A binder to this site on the carboxymuconolactone decarboxylase of Desulfovibrionaceae has to suit two kinds of chemistry at once. Greasy helical side chains offer surface to bury, but charged groups lie around them, and burying a charge without a partner is costly. The binder here is a nanobody, numbered sequentially along its chain, as is the target. All structures and binding effects below come from computation, not experiment.

Target sequence: MFLLDTQTRETAQGTVAEIFNAIPAQIDIPVPLQLMSASPGLMERQMQTIGYFRGHDRLSPALLASIRYVVSERIGYAPCSIFNAALLRAQGMSEAEIASLSCKPSETPLDETEAALLAFVTKSMEAPESVTRADIDALIEMGWRQSDILDAATQASNMMAAAHLNRVFVRP

Starting nanobody: QVQLVESGGGLVQPGGRLRLSCAASGFTFSDWAMQWYRQSPGTERELVAAIRAGDGATDYGDSVKGRFTISRDNAKTTVYLEMNSLKPEDTATYYCSAVKKDTLYWGRGTQVTVSS

The predicted pose of the binder on its target:
């Protein structure tokens, strides 16, 4: 139940209808996306951001799903954890490897540079004030661009913000 | 339109066997990973088994490893779950899913009840 007036596939108009129509009819509209329909202008901008990450040419789908999985586990959001774990399984990660993402990313199929970036994202969530120039320089030396580092951290921050908004406006 | 339809659930005695099927349509089945999940009342949905597209590699949840076998028939666009040595703890609704890139579809589920 939403505390705001949201739109549905049946009631949606304009940009919201276009966004909902791009989702196959047999897939339920995700709760965070339905919440955004209360603010169509913001929803449109957020969909553009989602598209940027879906088409990312430097952060692999496995790395992005790993970031989302680690964040969802830390905030206790089971639907997001289940979704991202399913994507990781489809890409070849075992249950043991998925379970290792938050504590031992070097013990997963992520390569060394991806594991380092995931570890950085984890640090940025747990102890943002402890991040130093040395942390950034180490990632750049591995071949990451500063835009990659910001994008990875932004993926995590955006999920934390979305989870908070669901707690504010969505009731069981 | 995508459809995943599970069948083969039912009531079975402990130690029994069941075979679940998930008939898929509306997408290029051979390109998609297929997975089985289950959910008991009061619990979160958990992985049972997964089978990749391409190479067909499989993985299993710890509680079913050695007892359950996932397989797929690309010609019939169907994924199967062979369940052997069933226990009361296997009682759940079993869901089929199809996964490719950032898209996941769910079936409606089929009930499996293991009871003496």

Each candidate is made from, and compared with, the best design so far, called the working design.

## Candidate 1: W32Y

Binder W32, in CDR1, has no steady contact with the target. It seems that W32Y, placed in the working design, is highly unfavorable to predicted binding. No reliable pose emerges, and the contacts do not explain why. Perhaps the larger ring supports the shape of the binding loops.

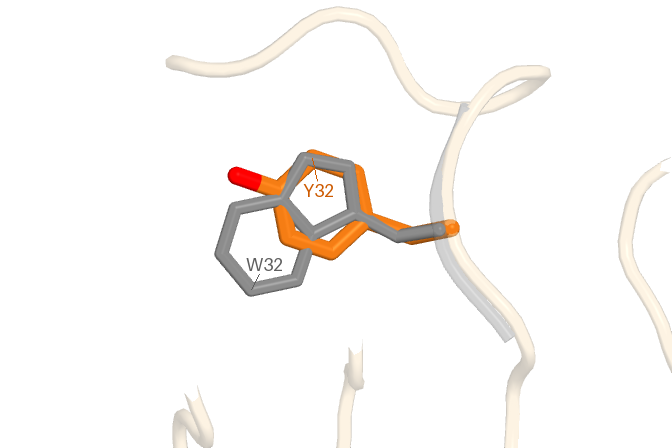
W32Y, with no target residue near enough to draw; in close-ups, old side chains are gray, new ones orange and target residues blue. Only one of the repeated predictions is pictured each time, with dashes for its possible hydrogen bonds; some don't hold up in repeat predictions, and the text doesn't count them.

## Candidate 2: L47Y, K101S, D102N, L104I

Framework L47 rests against target R89 and E95. In CDR3, K101 grazes target L87, D102 forms a salt bridge with target R54, and L104 lies on target F83. The predicted effect of these edits on binding is a large reduction, and the pose is uncertain. Asparagine lacks the charge for a salt bridge, a plausible cost, though no edit is isolated.

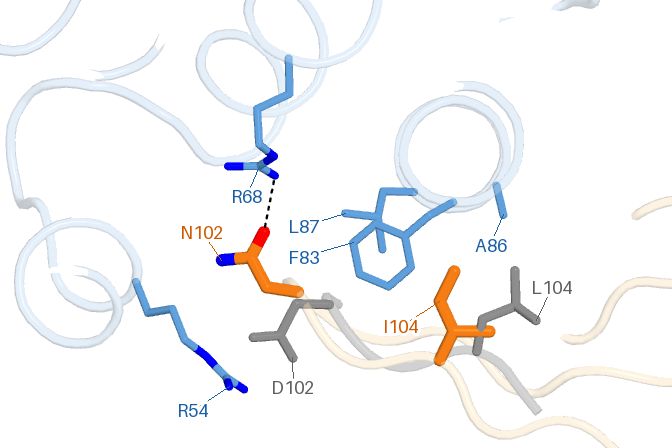
D102N and L104I with target R54, R68, F83, A86 and L87.

## Candidate 3: L47N, V99L

Binder L47 meets target R89 and E95, while V99 in CDR3 nestles against target A86, L87 and A90. This variant is expected to bind far less tightly than the working design, with no convincing pose. Asparagine gives up nonpolar surface and leucine may crowd the helix, so either could be responsible.

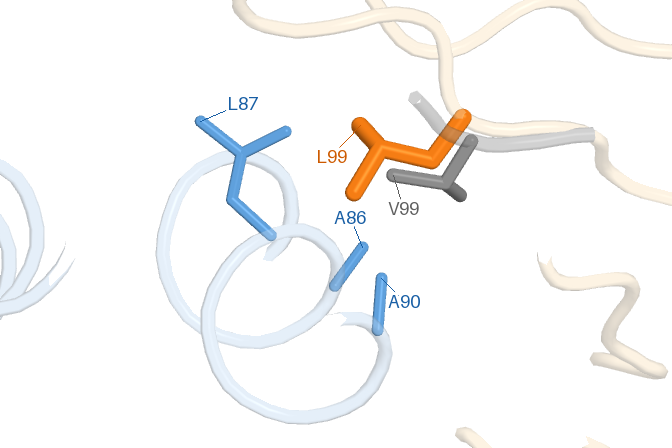
V99L, overlaid on the earlier pose, with target A86, L87 and A90.

## Candidate 4: R52M, D102R, L104M, Y105L

R52 in CDR2 touches target G92. Binder D102 pairs with target R54, L104 covers target F83, and Y105 lies against target P24 and I27. With these edits, the binder is predicted to bind much less avidly, and cannot be placed with confidence. Putting arginine opposite target R54 may turn attraction into repulsion, although the other edits could contribute.

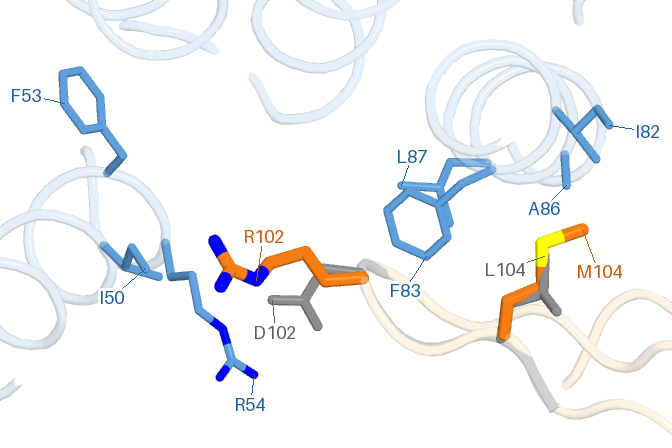
D102R and L104M, overlaid on the earlier pose, with nearby target residues including R54 and F83.

## Candidate 5: L47I, L104F

Binder L47 contacts target R89 and E95, and L104 contacts target F83. The variant's computed affinity is far lower than the working design's, and its pose is unresolved. Both edits stay hydrophobic, suggesting a problem of shape at one position or both.

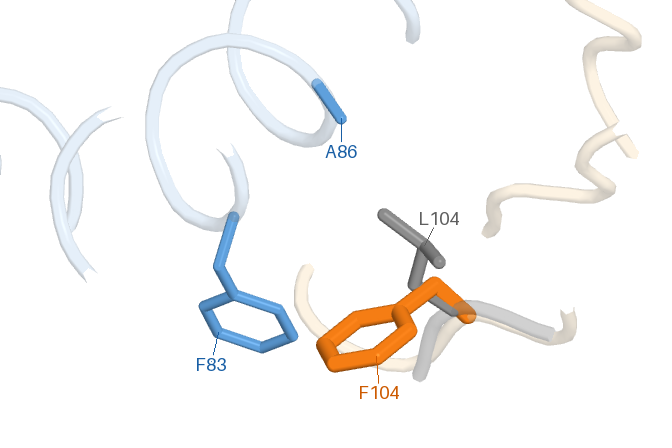
L104F, overlaid on the earlier pose, with target F83 and A86.

## Candidate 6: L47I

Now only framework L47, beside target R89 and E95, changes. It seems that L47I is favorable to predicted binding, and it enters the working design.

I47 keeps the same partners, while binder D102 loses its packing against target R54 but retains the salt bridge. These contacts do not explain the gain; isoleucine's earlier branch point may simply fit better. The result also implicates L104F in the previous candidate's loss.

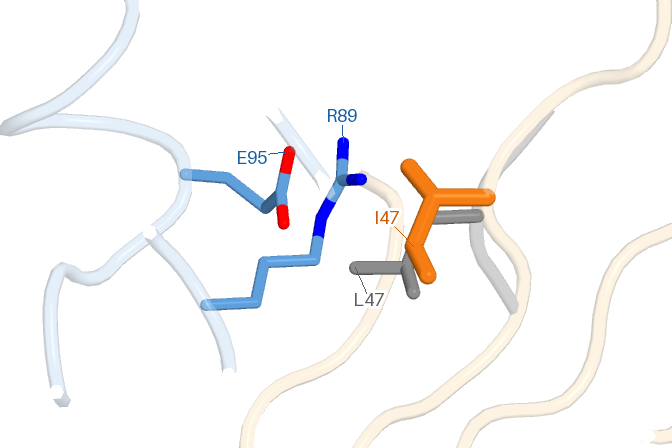
L47I with target R89 and E95.

## Candidate 7: R52N, V99W, D102Q, Y105V

Binder R52 touches target G92, V99 meets target A86, L87 and A90, D102 pairs with target R54, and Y105 spans target P24, Q26 and I27. The modelled effect on binding is a steep reduction, with no dependable pose. Tryptophan may be too bulky for the helix face, glutamine is uncharged, and valine has less reach than tyrosine. These possible costs cannot be separated.

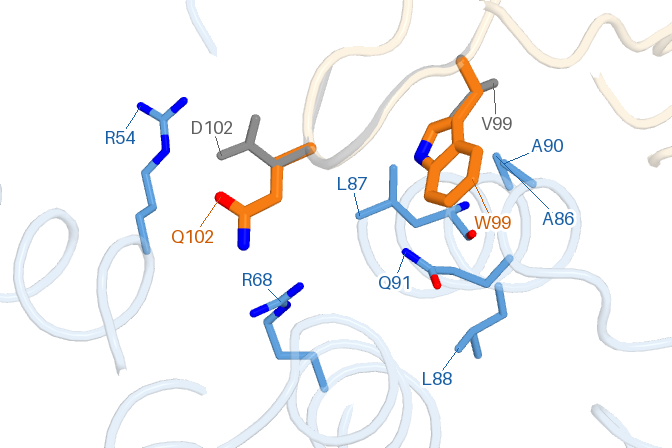
V99W and D102Q, overlaid on the earlier pose, with nearby target residues including R54, A86, L87 and A90.

## Candidate 8: K101D, D102E, T103I, L104E

In CDR3, K101 brushes target L87, D102 pairs with target R54, T103 brushes target I27 and L87, and L104 rests on target F83. This variant is predicted to bind far less tightly than the working design, and its placement is uncertain. One suspect is L104E, which would press a charge against a nonpolar ring.

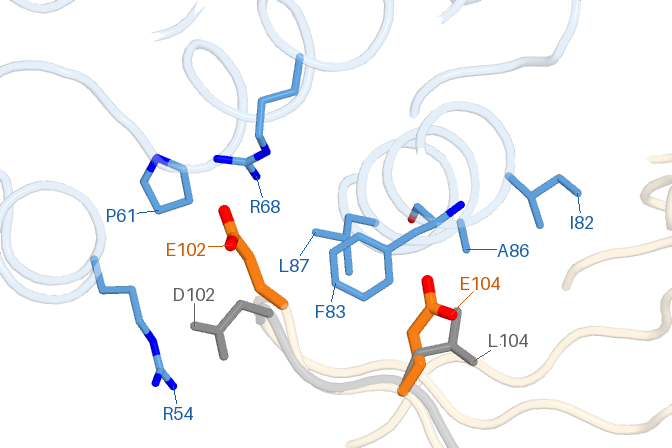
D102E and L104E, overlaid on the earlier pose, with nearby target residues including R54, R68 and F83.

## Candidate 9: D102Y

Binder D102 supplies the negative charge opposite target R54. With D102Y, the binder is expected to bind much less avidly, and no trustworthy pose is found. This lone edit suggests that an aromatic ring cannot stand in for the carboxylate.

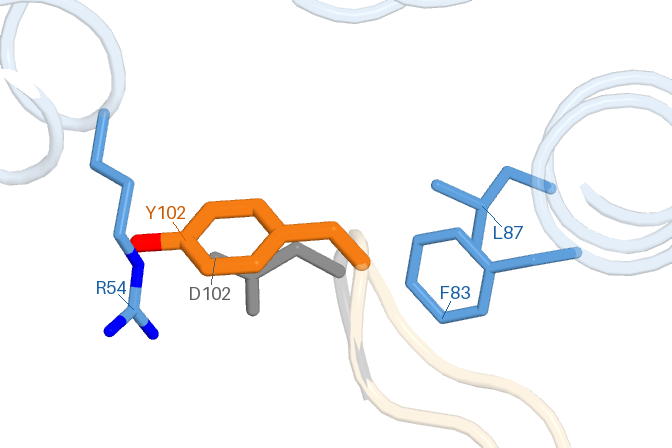
D102Y, overlaid on the earlier pose, with target R54, F83 and L87.

## Candidate 10: L104K

Binder L104 makes a hydrophobic contact with target F83. The L104K variant's predicted affinity is far below the working design's, with no settled pose. Lysine probably fits this spot poorly, lacking leucine's compact branch and carrying a charge that prefers water.

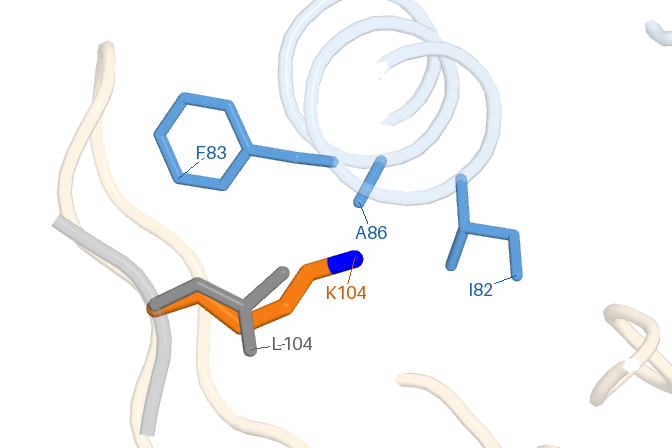
L104K, overlaid on the earlier pose, with target I82, F83 and A86.

## Candidate 11: R52K, D102S

Binder R52 lies against target G92, and D102 bridges to target R54. It seems that this pair of edits is strongly unfavorable to modelled binding, leaving the pose in doubt. Lysine preserves its position's charge and serine does not, making D102S the likelier cause.

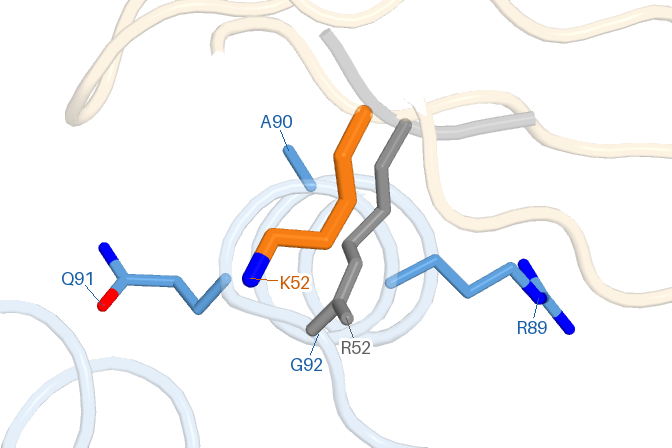
R52K with target R89, A90, Q91 and G92.

## Candidate 12: K101L, L104R

Binder K101 skims target L87, and L104 sits on target F83. The computed effect on binding is a large reduction, without a reliable pose. L104R echoes L104K by placing a long, charged side chain on nonpolar surface, though K101L may also contribute.

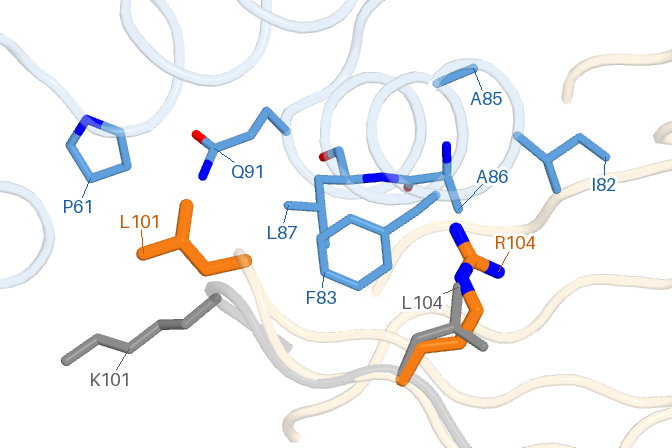
K101L and L104R, overlaid on the earlier pose, with nearby target residues including F83, A86 and L87.

## Candidate 13: K101D, D102E

Binder K101 has only a glancing contact with target L87, while D102 pairs with target R54. This variant is predicted to bind more tightly than the working design, and both edits are carried forward.

D101 still just grazes target L87. E102 forms salt bridges with target R54 and R68 and packs against L87. Glutamate's extra methylene probably supplies the reach, and K101D may help by making the loop more negative near these arginines. Both edits appeared in candidate 8, which points to T103I, L104E or both for that loss.

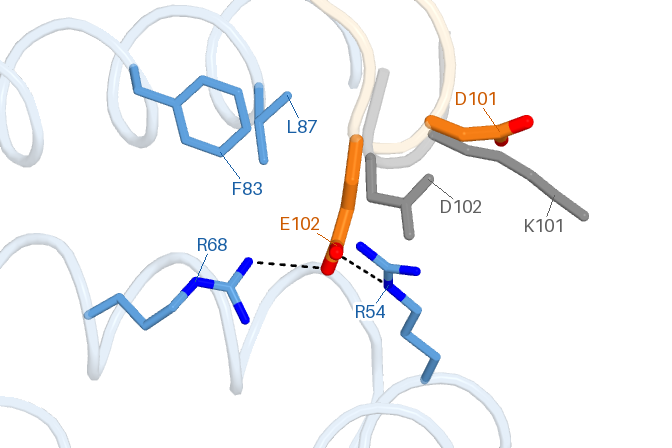
K101D and D102E with target R54, R68, F83 and L87.

## Candidate 14: R52V, A53S, A57R, T103L

In CDR2, R52 touches target G92, while A53 and A57 have no steady partners. In CDR3, T103 brushes target I27. With these edits, the binder is expected to bind more avidly, and all four join the working design.

V52 only skims target R89, A90 and G92, and S53 remains unengaged. R57 hydrogen-bonds to the backbone of target G92, L103 packs against target P24, and binder L104 gains contact with target A86. The longer side chains at 57 and 103 plausibly reach unused parts of the target's loops, but the credit belongs to the set.

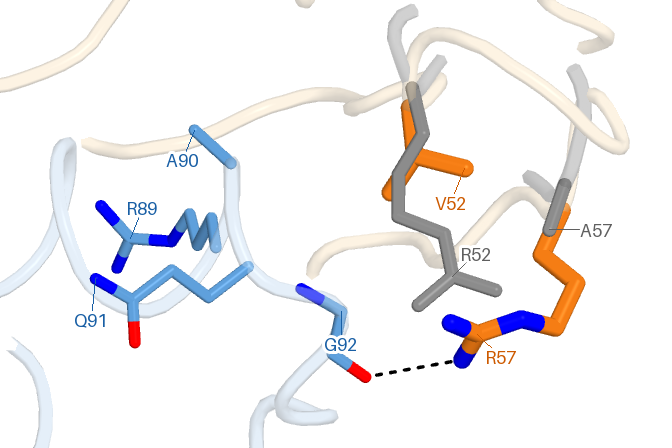
R52V and A57R with target R89, A90, Q91 and G92.

## Candidate 15: I47L, V52L, L103A, L104F

Binder I47 meets target R89 and E95, V52 skims target R89, A90 and G92, L103 covers target P24, and L104 lies on target F83 and A86. The variant's predicted affinity is much lower than the working design's, so the edits are dropped.

L47 and F104 keep their partners, and L52 packs against target A90 and G92. However, A103 loses target P24 and merely grazes L87. Binder E102 also loses its bridge to target R54, and binder A50 its contact with target R89. A smaller residue at 103 and a bulkier one at 104 may together shift CDR3.

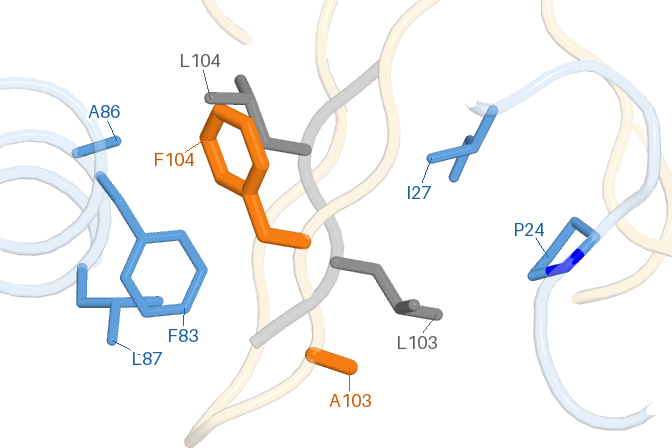
L103A and L104F with target P24, I27, F83, A86 and L87.

## Candidate 16: I47L, R57A, E102D, L103G

Binder I47 contacts target R89 and E95, R57 bonds to target G92, E102 bridges to target R54 and R68, and L103 rests on target P24. It seems that these edits are very unfavorable to predicted binding, and none is kept.

L47 holds the same partners, but A57 loses the hydrogen bond, D102 keeps target R54 without R68, and G103 gives up target P24. Binder Y105 also loses target Q26. The shortened side chains probably cannot span these gaps, though their individual costs are unknown.

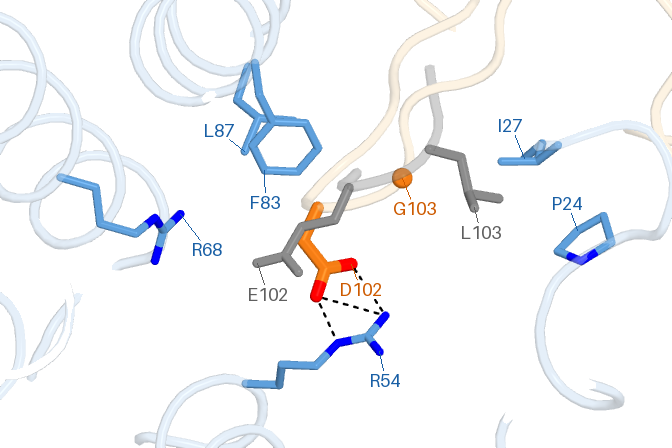
E102D and L103G with target P24, I27, R54, R68, F83 and L87.

## What this target asks of a binder

The best design is candidate 14, carrying L47I, R52V, A53S, A57R, K101D, D102E and T103L. It is predicted to bind far better than the start, with a confidently modelled interface.

Final sequence: QVQLVESGGGLVQPGGRLRLSCAASGFTFSDWAMQWYRQSPGTEREIVAAIVSGDGRTDYGDSVKGRFTISRDNAKTTVYLEMNSLKPEDTATYYCSAVKDELLYWGRGTQVTVSS

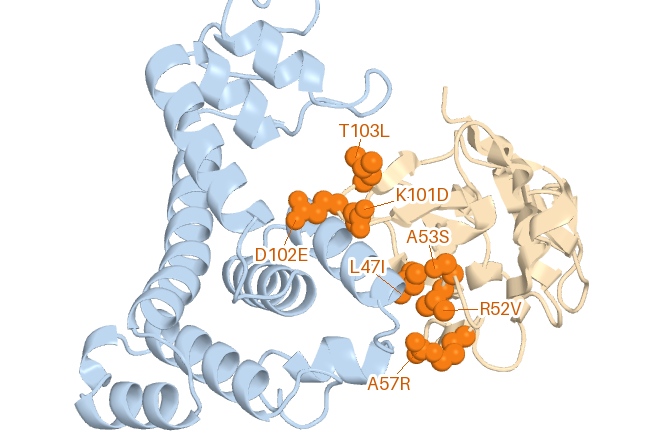
The final complex, with the target pale blue, the binder pale orange and side chains that differ from the start as orange spheres.

The predictions favor a compact hydrophobic core: binder V99 against target A86, L87 and A90, leucine at 104 against target F83 and A86, and isoleucine at 47 against target R89 and E95. Unedited binder residues support it, with Q35 hydrogen-bonding to the backbone of target A86, Y37 to target R89, and W106 packing on target I82.

Around that core, they favor an acid at binder 102, preferably glutamate alongside D101, facing target R54 and R68. Binder R57 reaching the backbone of target G92, and L103 and Y105 covering target P24, also feature in the best design, although none was tested alone.

The predictions argue against removing the negative charge at binder 102, placing a charge or an aromatic ring at 104, and replacing W32 with tyrosine despite its lack of steady target contact. More tentatively, they disfavor enlarging V99 or trimming the side chains at 57 and 103.